# A nanobody against an SRA1/Sec31 domain-containing protein

The starting design was a nanobody (VHH) lying across helices and loops of an SRA1/Sec31 domain-containing protein from Allomyces macrogynus. The binding verdicts here rest on judging predicted interfaces, so structures and outcomes alike were computed, not measured.

Target, possibly a single domain of the protein: MTIPGWNDPNAAIFHAHLDDTADAAQDQVHARLAAVVDKVKAAPPAGLNTRIIADSEKRLQDVLQRLHTHALPTPLAAQIALVLDAYEAQNADETARQLQTLSTSFVDESRWIVGLRRLLAA

Starting nanobody: QVQLQESGGGLVQAGGSLRLSCAASGGTSSLGVMGWFRQAPGKEREFVAASLLALGRRYYADSVRGRFTISRDNAKNTVYLEMNSLKPEDTAVYYCAAMTGVPPEFYEVSSYAFWGQGTQVTVSS

Predicted complex (target, then binder):
């Protein structure tokens, strides 16, 4: 899914003006997501064994690589950032809501989103 | 629930400038997009600008690109629409809108769950 043409067609509104800092924003999201993986590996939460952590990390390699190469659609990167904002604020209810929105809005991304959900579930 | 309050509308001469504000309150932590729509008499509500709040990305309708700027202050609960080089065709009621998350359809009226009551902008020749 890409930004151009992913919406229902409405030619009157689809001249989006992208910010010049798009690459830096995806670098920040990449670093934050990688830090979650490192944190969970260093201090595995109760109920999350090393095999589940390893599988989750493997699933996340797709999105981590796409963030690193700046290949993610901007809405997807922004939705990941909302999940991370809630997680970093230690707001479990909001983290769950933002994960649900991530899943329902980006249905083709389900394989790595399952991995993210497992790592954030604590 | 999220409540939005616009301010800053008014009467301005063509070529002039105006700054609209939209203050958001009540459960704002889930907001992924805040934006502006407008409705001229006899026309449907149309997209003007949006800010993706987590990444600060900004989008504009073609009719306003280069003249309008959406921005946010450090409080994160207020967005602005700075309107420069105003034309009579910019005359409309301007609505602030917000939604949770960042779905791909963030250009569409139907995607926004929260709306302000609108502020009138009138551009005279």
């Amino acid at each position: 899914m890409t930004i151009p043409g992913w919406n229902d067609p409405n030619a009157a509104i689809f001249h989006a003006h992208l910010d010049d800092t798009a690459d830096a924003a995806q670098d920040q999201v990449h670093a934050r997501l990688a830090a979650v993986v490192d944190k969970v590996k260093a201090a595995p939460p109760a109920g999350l064994n090393t095999r589940i952590i390893a599988d989750s990390e493997k699933r996340l390699q797709d999105v981590l690589q796409r963030l690193h190469t700046h290949a993610l659609p901007t809405p997807l990167a922004a939705q990941i950032a909302l999940v991370l904002d809630a997680y970093e604020a230690q707001n479990a209810d909001e983290t769950a809501r933002q994960l649900q929105t991530l899943s329902t809005s980006f249905v083709d991304e389900s394989r790595w989103i399952v991995g993210l959900r497992r790592l954030l579930a604590a | 629930q999220v409540q939005l309050q616009e301010s800053g509308g008014g009467l301005v001469q063509a070529g002039g400038s105006l700054r609209l504000s939209c203050a958001a309150s009540g459960g704002t932590s889930s907001l992924g997009v805040m934006g502006w729509f407008r409705q001229a008499p006899g026309k449907e509500r149309e997209f003007v600008a949006a800010s993706l709040l987590a990444l600060g990305r900004r989008y504009y309708a073609d009719s306003v690109r280069g003249r309008f700027t959406i921005s946010r202050d450090n409080a994160k609960n207020t967005v602005y629409l700075e309107m420069n080089s105003l034309k009579p065709e910019d005359t409309a009621v301007y609505y602030c809108a917000a939604m949770t998350g960042v779905p791909p359809e963030f250009y569409e009226v139907s995607s926004y769950a929260f709306w302000g009551q609108g502020t009138q902008v009138t551009v005279s020749s």

Numbering runs sequentially along each chain, without an antibody scheme. On the helices, the binder's CDR2 residues A54 and L55 rested against target A25, A77, A78 and L82, while CDR3 residue V102 met target P75 and A78. On the loops, binder P104 lay against target W6 and F106, and binder Y107 against target I13 and F14. A script chose each mutation and applied it to the incumbent, the best design so far.

## The CDR3 proline and the CDR1 glycine

With P104->A in CDR3, predicted affinity fell. The proline had packed against target W6 and F106, whereas the mutant could not be placed with confidence. Proline stacks well on aromatic rings and stiffens a loop, and either role may have mattered.

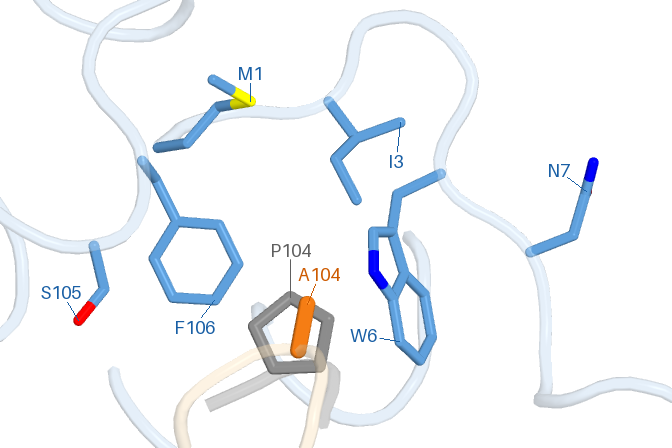
P104->A is shown with the old side chain gray, the new one orange and target residues, including W6 and F106, blue. Here and below, any dashes link polar atoms that lie close in one sampled model; the description keeps to bonds found in a majority of the models.

P104->S made the nanobody less likely to bind, by the model. Again no reliable pose emerged, suggesting that a small polar side chain could not replace the ring either.

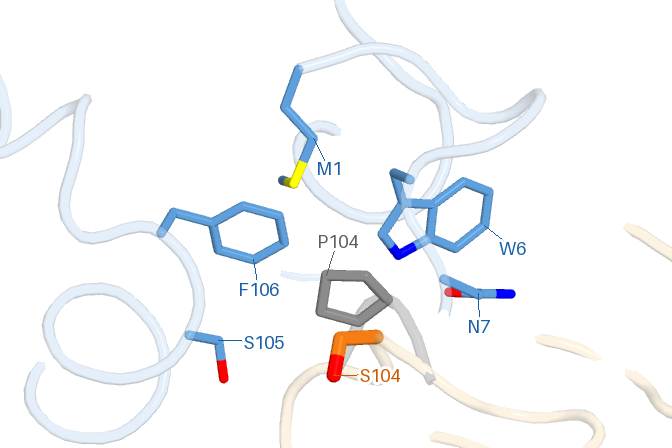
P104->S is laid onto the earlier pose, near target W6, S105 and F106.

Computed binding went down with G32->S in CDR1. The glycine had only grazed target L82, and the mutant's placement was uncertain. Glycine can matter by leaving room or allowing an unusual backbone shape.

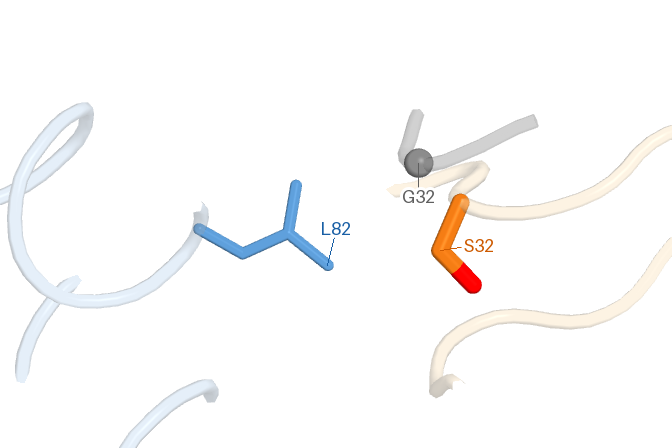
G32->S is shown beside target L82.

## Aromatic contacts and the approach to target L82

Predicted affinity rose sharply with F106->W in the binder's CDR3, and this mutant became the incumbent. Phenylalanine had hardly reached target P75, but tryptophan packed against it, plausibly because its larger ring spanned the gap. The gain came although binder L55 lost contact with target A25.

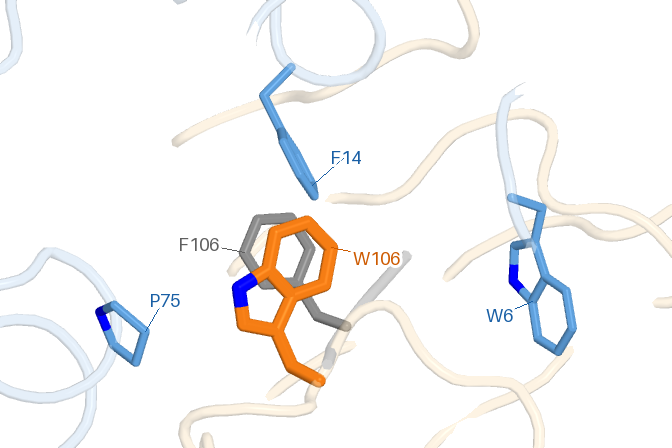
Binder F106->W is shown with target W6, F14 and P75.

Y59->M in CDR2 caused a large decrease in predicted affinity. Tyrosine had rested on target F14 and A16, while methionine lay against target H17 and L18 instead. A flexible chain apparently made a poor substitute for a flat ring along this loop.

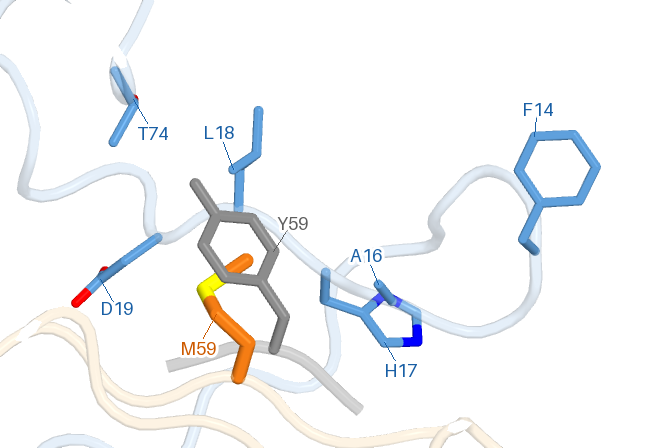
Y59->M is shown with target F14, A16, H17 and L18.

G32->S, now tried on the incumbent carrying W106, sent computed binding far down. The glancing contact with target L82 gave way to an uncertain pose, so the CDR3 gain had not made serine tolerable.

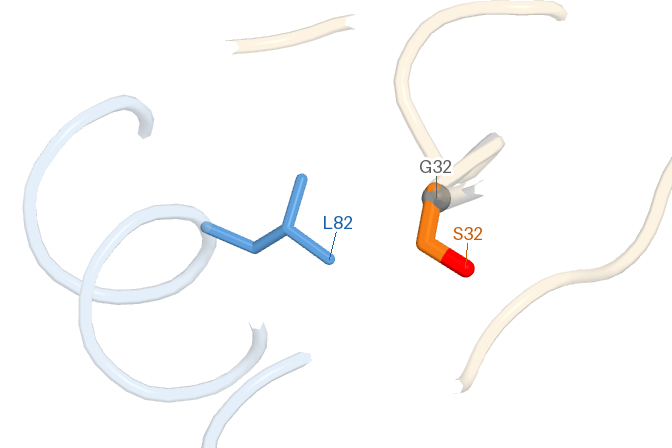
G32->S is laid onto the earlier pose beside target L82.

Y107->L in CDR3 increased predicted affinity and was carried forward. Tyrosine had packed against target P9 and F14 in the incumbent. Leucine kept the F14 contact and added a backbone-to-backbone hydrogen bond with it, perhaps because a smaller side chain let the main chains approach. Elsewhere, binder S29 gained a hydrogen bond to target E94, and binder R45 and Y59 gained packing on target W6 and H17, respectively.

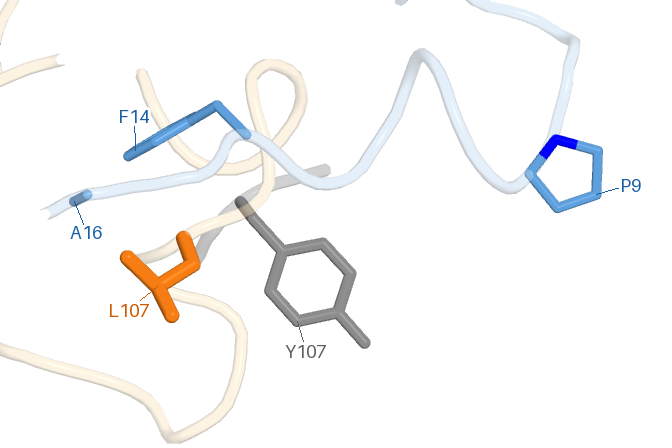
Y107->L is shown with target P9, F14 and A16.

G32->R left the nanobody far less likely to bind, by the model. Glycine had sat lightly against target L82, and with arginine no dependable pose was found. The long, charged side chain may have crowded the helix or distorted CDR1.

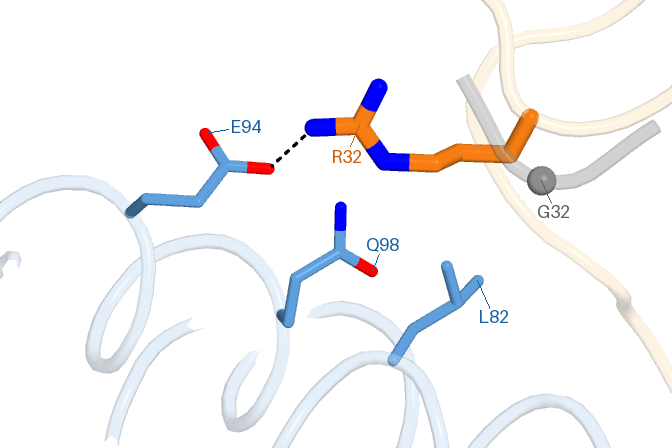
G32->R is shown with target L82, E94 and Q98.

## The helical face and the loop around target F14

Predicted affinity decreased with L52->M in CDR2. Leucine had only brushed target T74 and A78, whereas methionine packed against T74, and binder V109 traded target W6 for F14. These contacts did not clearly explain the loss.

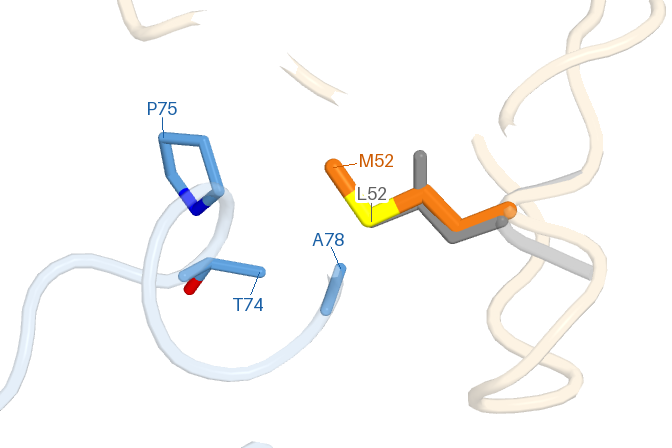
L52->M is shown with target T74, P75 and A78.

L107->V left computed binding about level, and the incumbent kept leucine. Valine still lay against target F14 but lacked the backbone hydrogen bond. That bond was therefore probably not the main reason leucine had outperformed tyrosine.

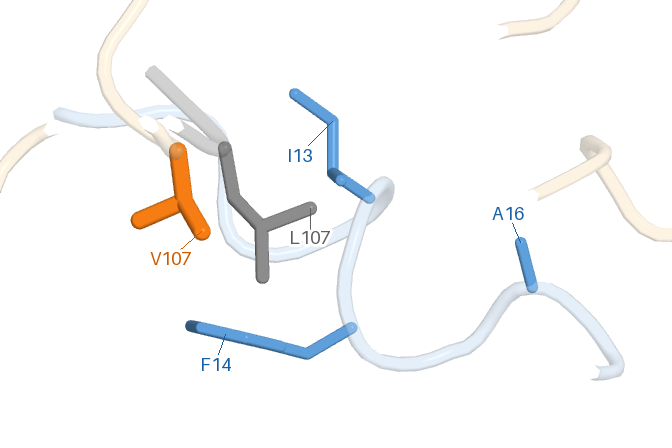
L107->V is shown with target I13, F14 and A16.

After G32->L, predicted affinity fell steeply. Leucine might have turned glycine's faint contact with target L82 into hydrophobic packing, but the model could not settle on a pose. Polar, charged and nonpolar replacements had all fared worse, pointing to a need for space or backbone freedom.

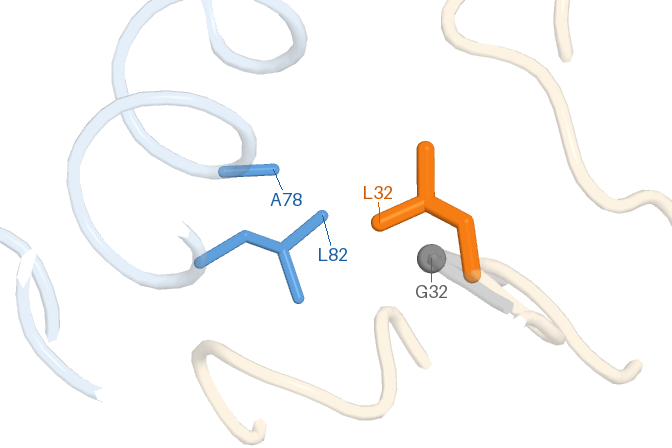
G32->L is shown with target A78 and L82.

S30->N in CDR1 lowered predicted affinity. In the incumbent, serine had hydrogen-bonded to target E94, whereas asparagine merely skimmed target E94 and Q98. Binder R45 also lost contact with target W6. The short hydroxyl probably met the carboxylate at a better distance or angle than the amide could.

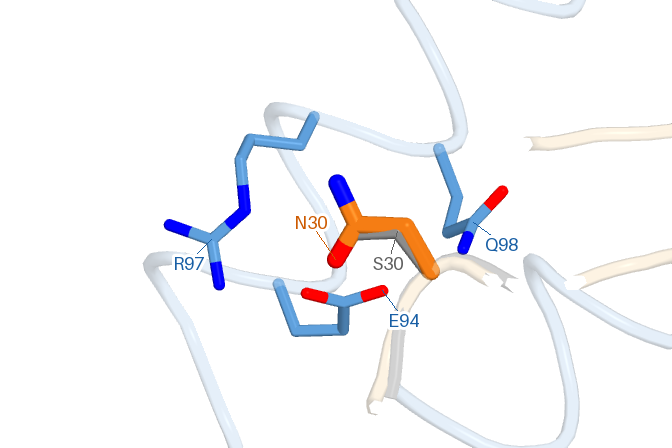
S30->N is shown with target E94, R97 and Q98.

## CDR2 and the alanine-rich surface

Computed binding went down heavily with L55->D. Leucine had covered target A25, A77 and A78, and the aspartate mutant had no trustworthy placement. Burying a carboxylate against methyl groups strips away its water without supplying a polar partner, a likely cause of the loss.

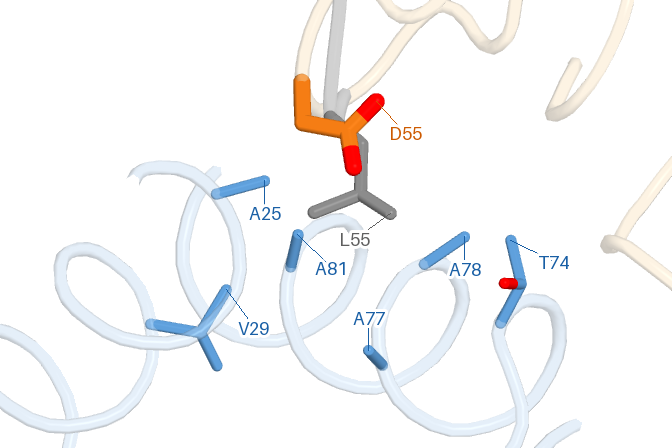
L55->D is laid onto the earlier pose, near target A25, A77 and A78.

R57->V made the nanobody more likely to bind, by the model, and the mutant became the incumbent. Arginine had stretched across target L18, A22 and A25, while valine sat on A22. The pose shifted: binder L52 now packed against target A78, and framework residues R45 and F47 lost their packing on target W6 and F14. A compact, uncharged side chain may have let CDR2 seat better on the helices.

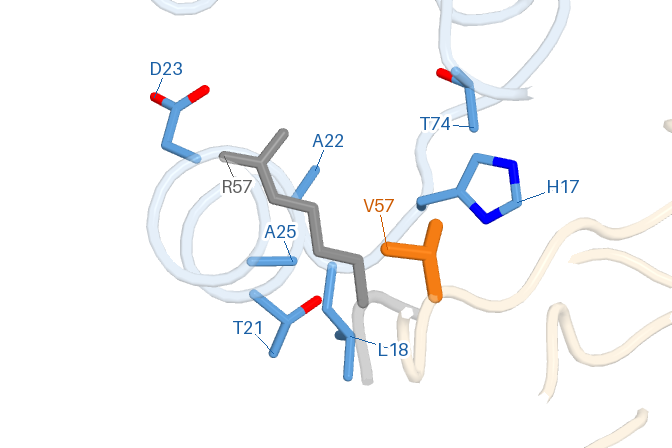
R57->V is shown with target L18, A22 and A25.

## CDR3 near target P75 and N7

Predicted affinity fell with W106->L. Both side chains packed against target P75. In the mutant, binder L55 and V57 also reached target A81 and T74, and binder R58 gained a backbone hydrogen bond to target D19. These additions apparently did not make up for losing the broad aromatic face against proline.

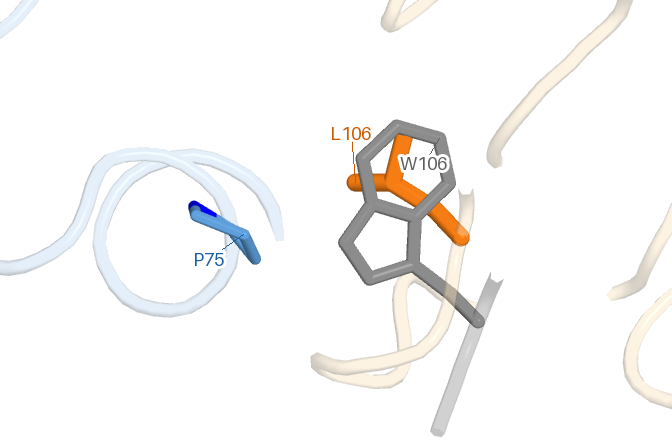
W106->L is shown beside target P75.

With E105->S, predicted affinity held roughly steady, and glutamate stayed. It had only just touched target N7, and serine made no consistent contact, so this side chain seemed to contribute little.

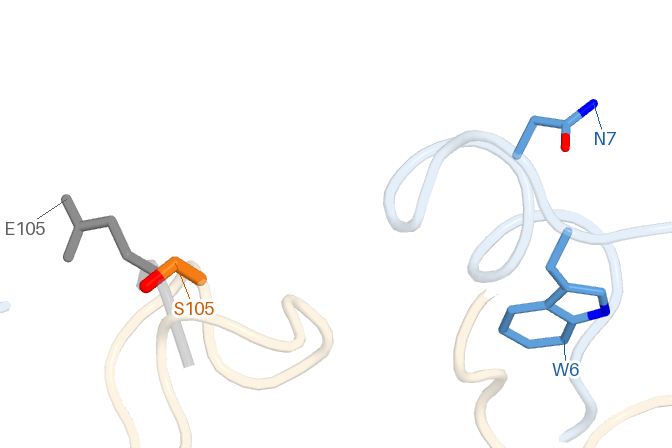
Binder E105->S is shown with target W6 and N7.

## CDR2 near target T74 and A78

L52->V greatly decreased predicted affinity. Leucine had packed against target A78, but valine scarcely reached it or target T74. The pose moved, and binder S30 lost its hydrogen bond to target E94. The shorter, beta-branched residue may have unseated the wider interface.

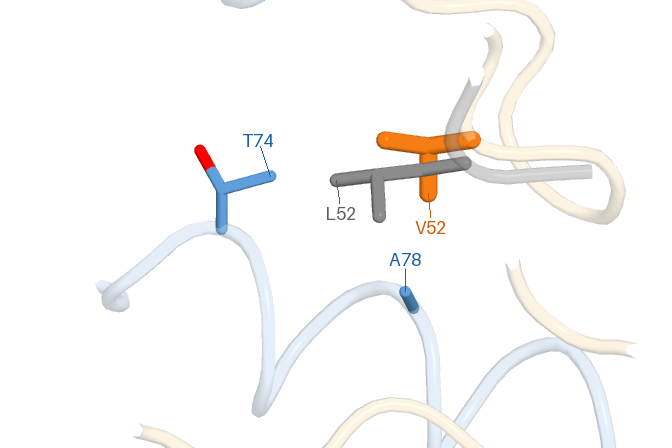
L52->V is shown with target T74 and A78.

Computed binding went down with L52->Q. Glutamine kept the contact with target A78 and added packing and a hydrogen bond at target T74, while binder L55 gained target V29 and A81. The contacts alone did not account for the decline, though partly burying a polar amide may have been costly.

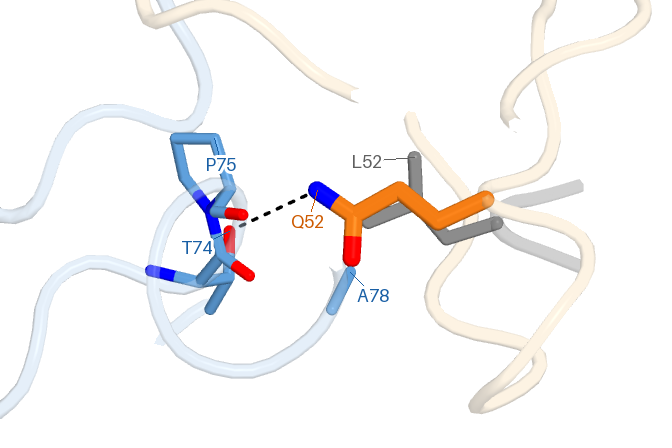
L52->Q is shown with target T74, P75 and A78.

## The whole interface

The best design carried F106->W, Y107->L and R57->V. Its predicted affinity was far above that of the start, and its interface was modelled with confidence.

Final nanobody: QVQLQESGGGLVQAGGSLRLSCAASGGTSSLGVMGWFRQAPGKEREFVAASLLALGVRYYADSVRGRFTISRDNAKNTVYLEMNSLKPEDTAVYYCAAMTGVPPEWLEVSSYAFWGQGTQVTVSS

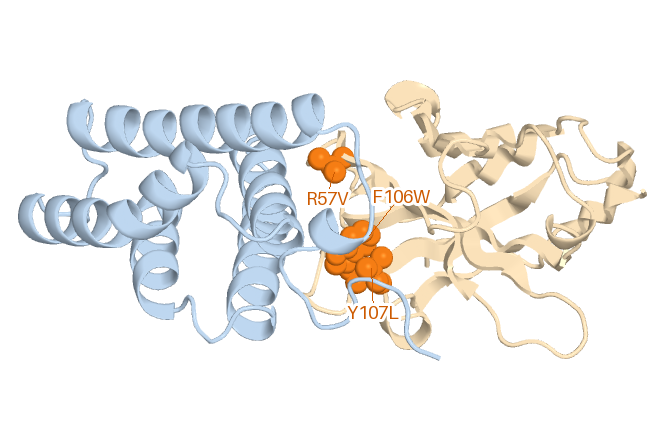
The final complex is shown with the target pale blue, the binder pale orange and the side chains that differ from the start as orange spheres.

The predictions favored a binder that covered the target's alanine-rich helices with well-fitted nonpolar side chains. In CDR2, this meant leucine at 52 on target A78, leucine at 55 over target A25, A77 and A78, and valine rather than arginine at 57 on target A22. Tyrosine was preferred to methionine at 59, beside target H17. Binder A54 and V102 also lay on the helices, with a backbone hydrogen bond from V102 to target Q79, but neither was varied.

In CDR3, the model favored tryptophan at 106 against target P75 and proline at 104, which finished against target S105 and F106. An aliphatic residue suited 107, where leucine ended up on target I3. In CDR1, it favored glycine at 32 and a serine at 30 that hydrogen-bonded to target E94.

The predictions argued against adding a side chain at binder position 32, putting a negative charge at 55, shortening 52 or making it polar, and removing the rings at 59, 104 or 106. Extra contacts alone were a poor guide, since several mutants gained them while predicted affinity fell.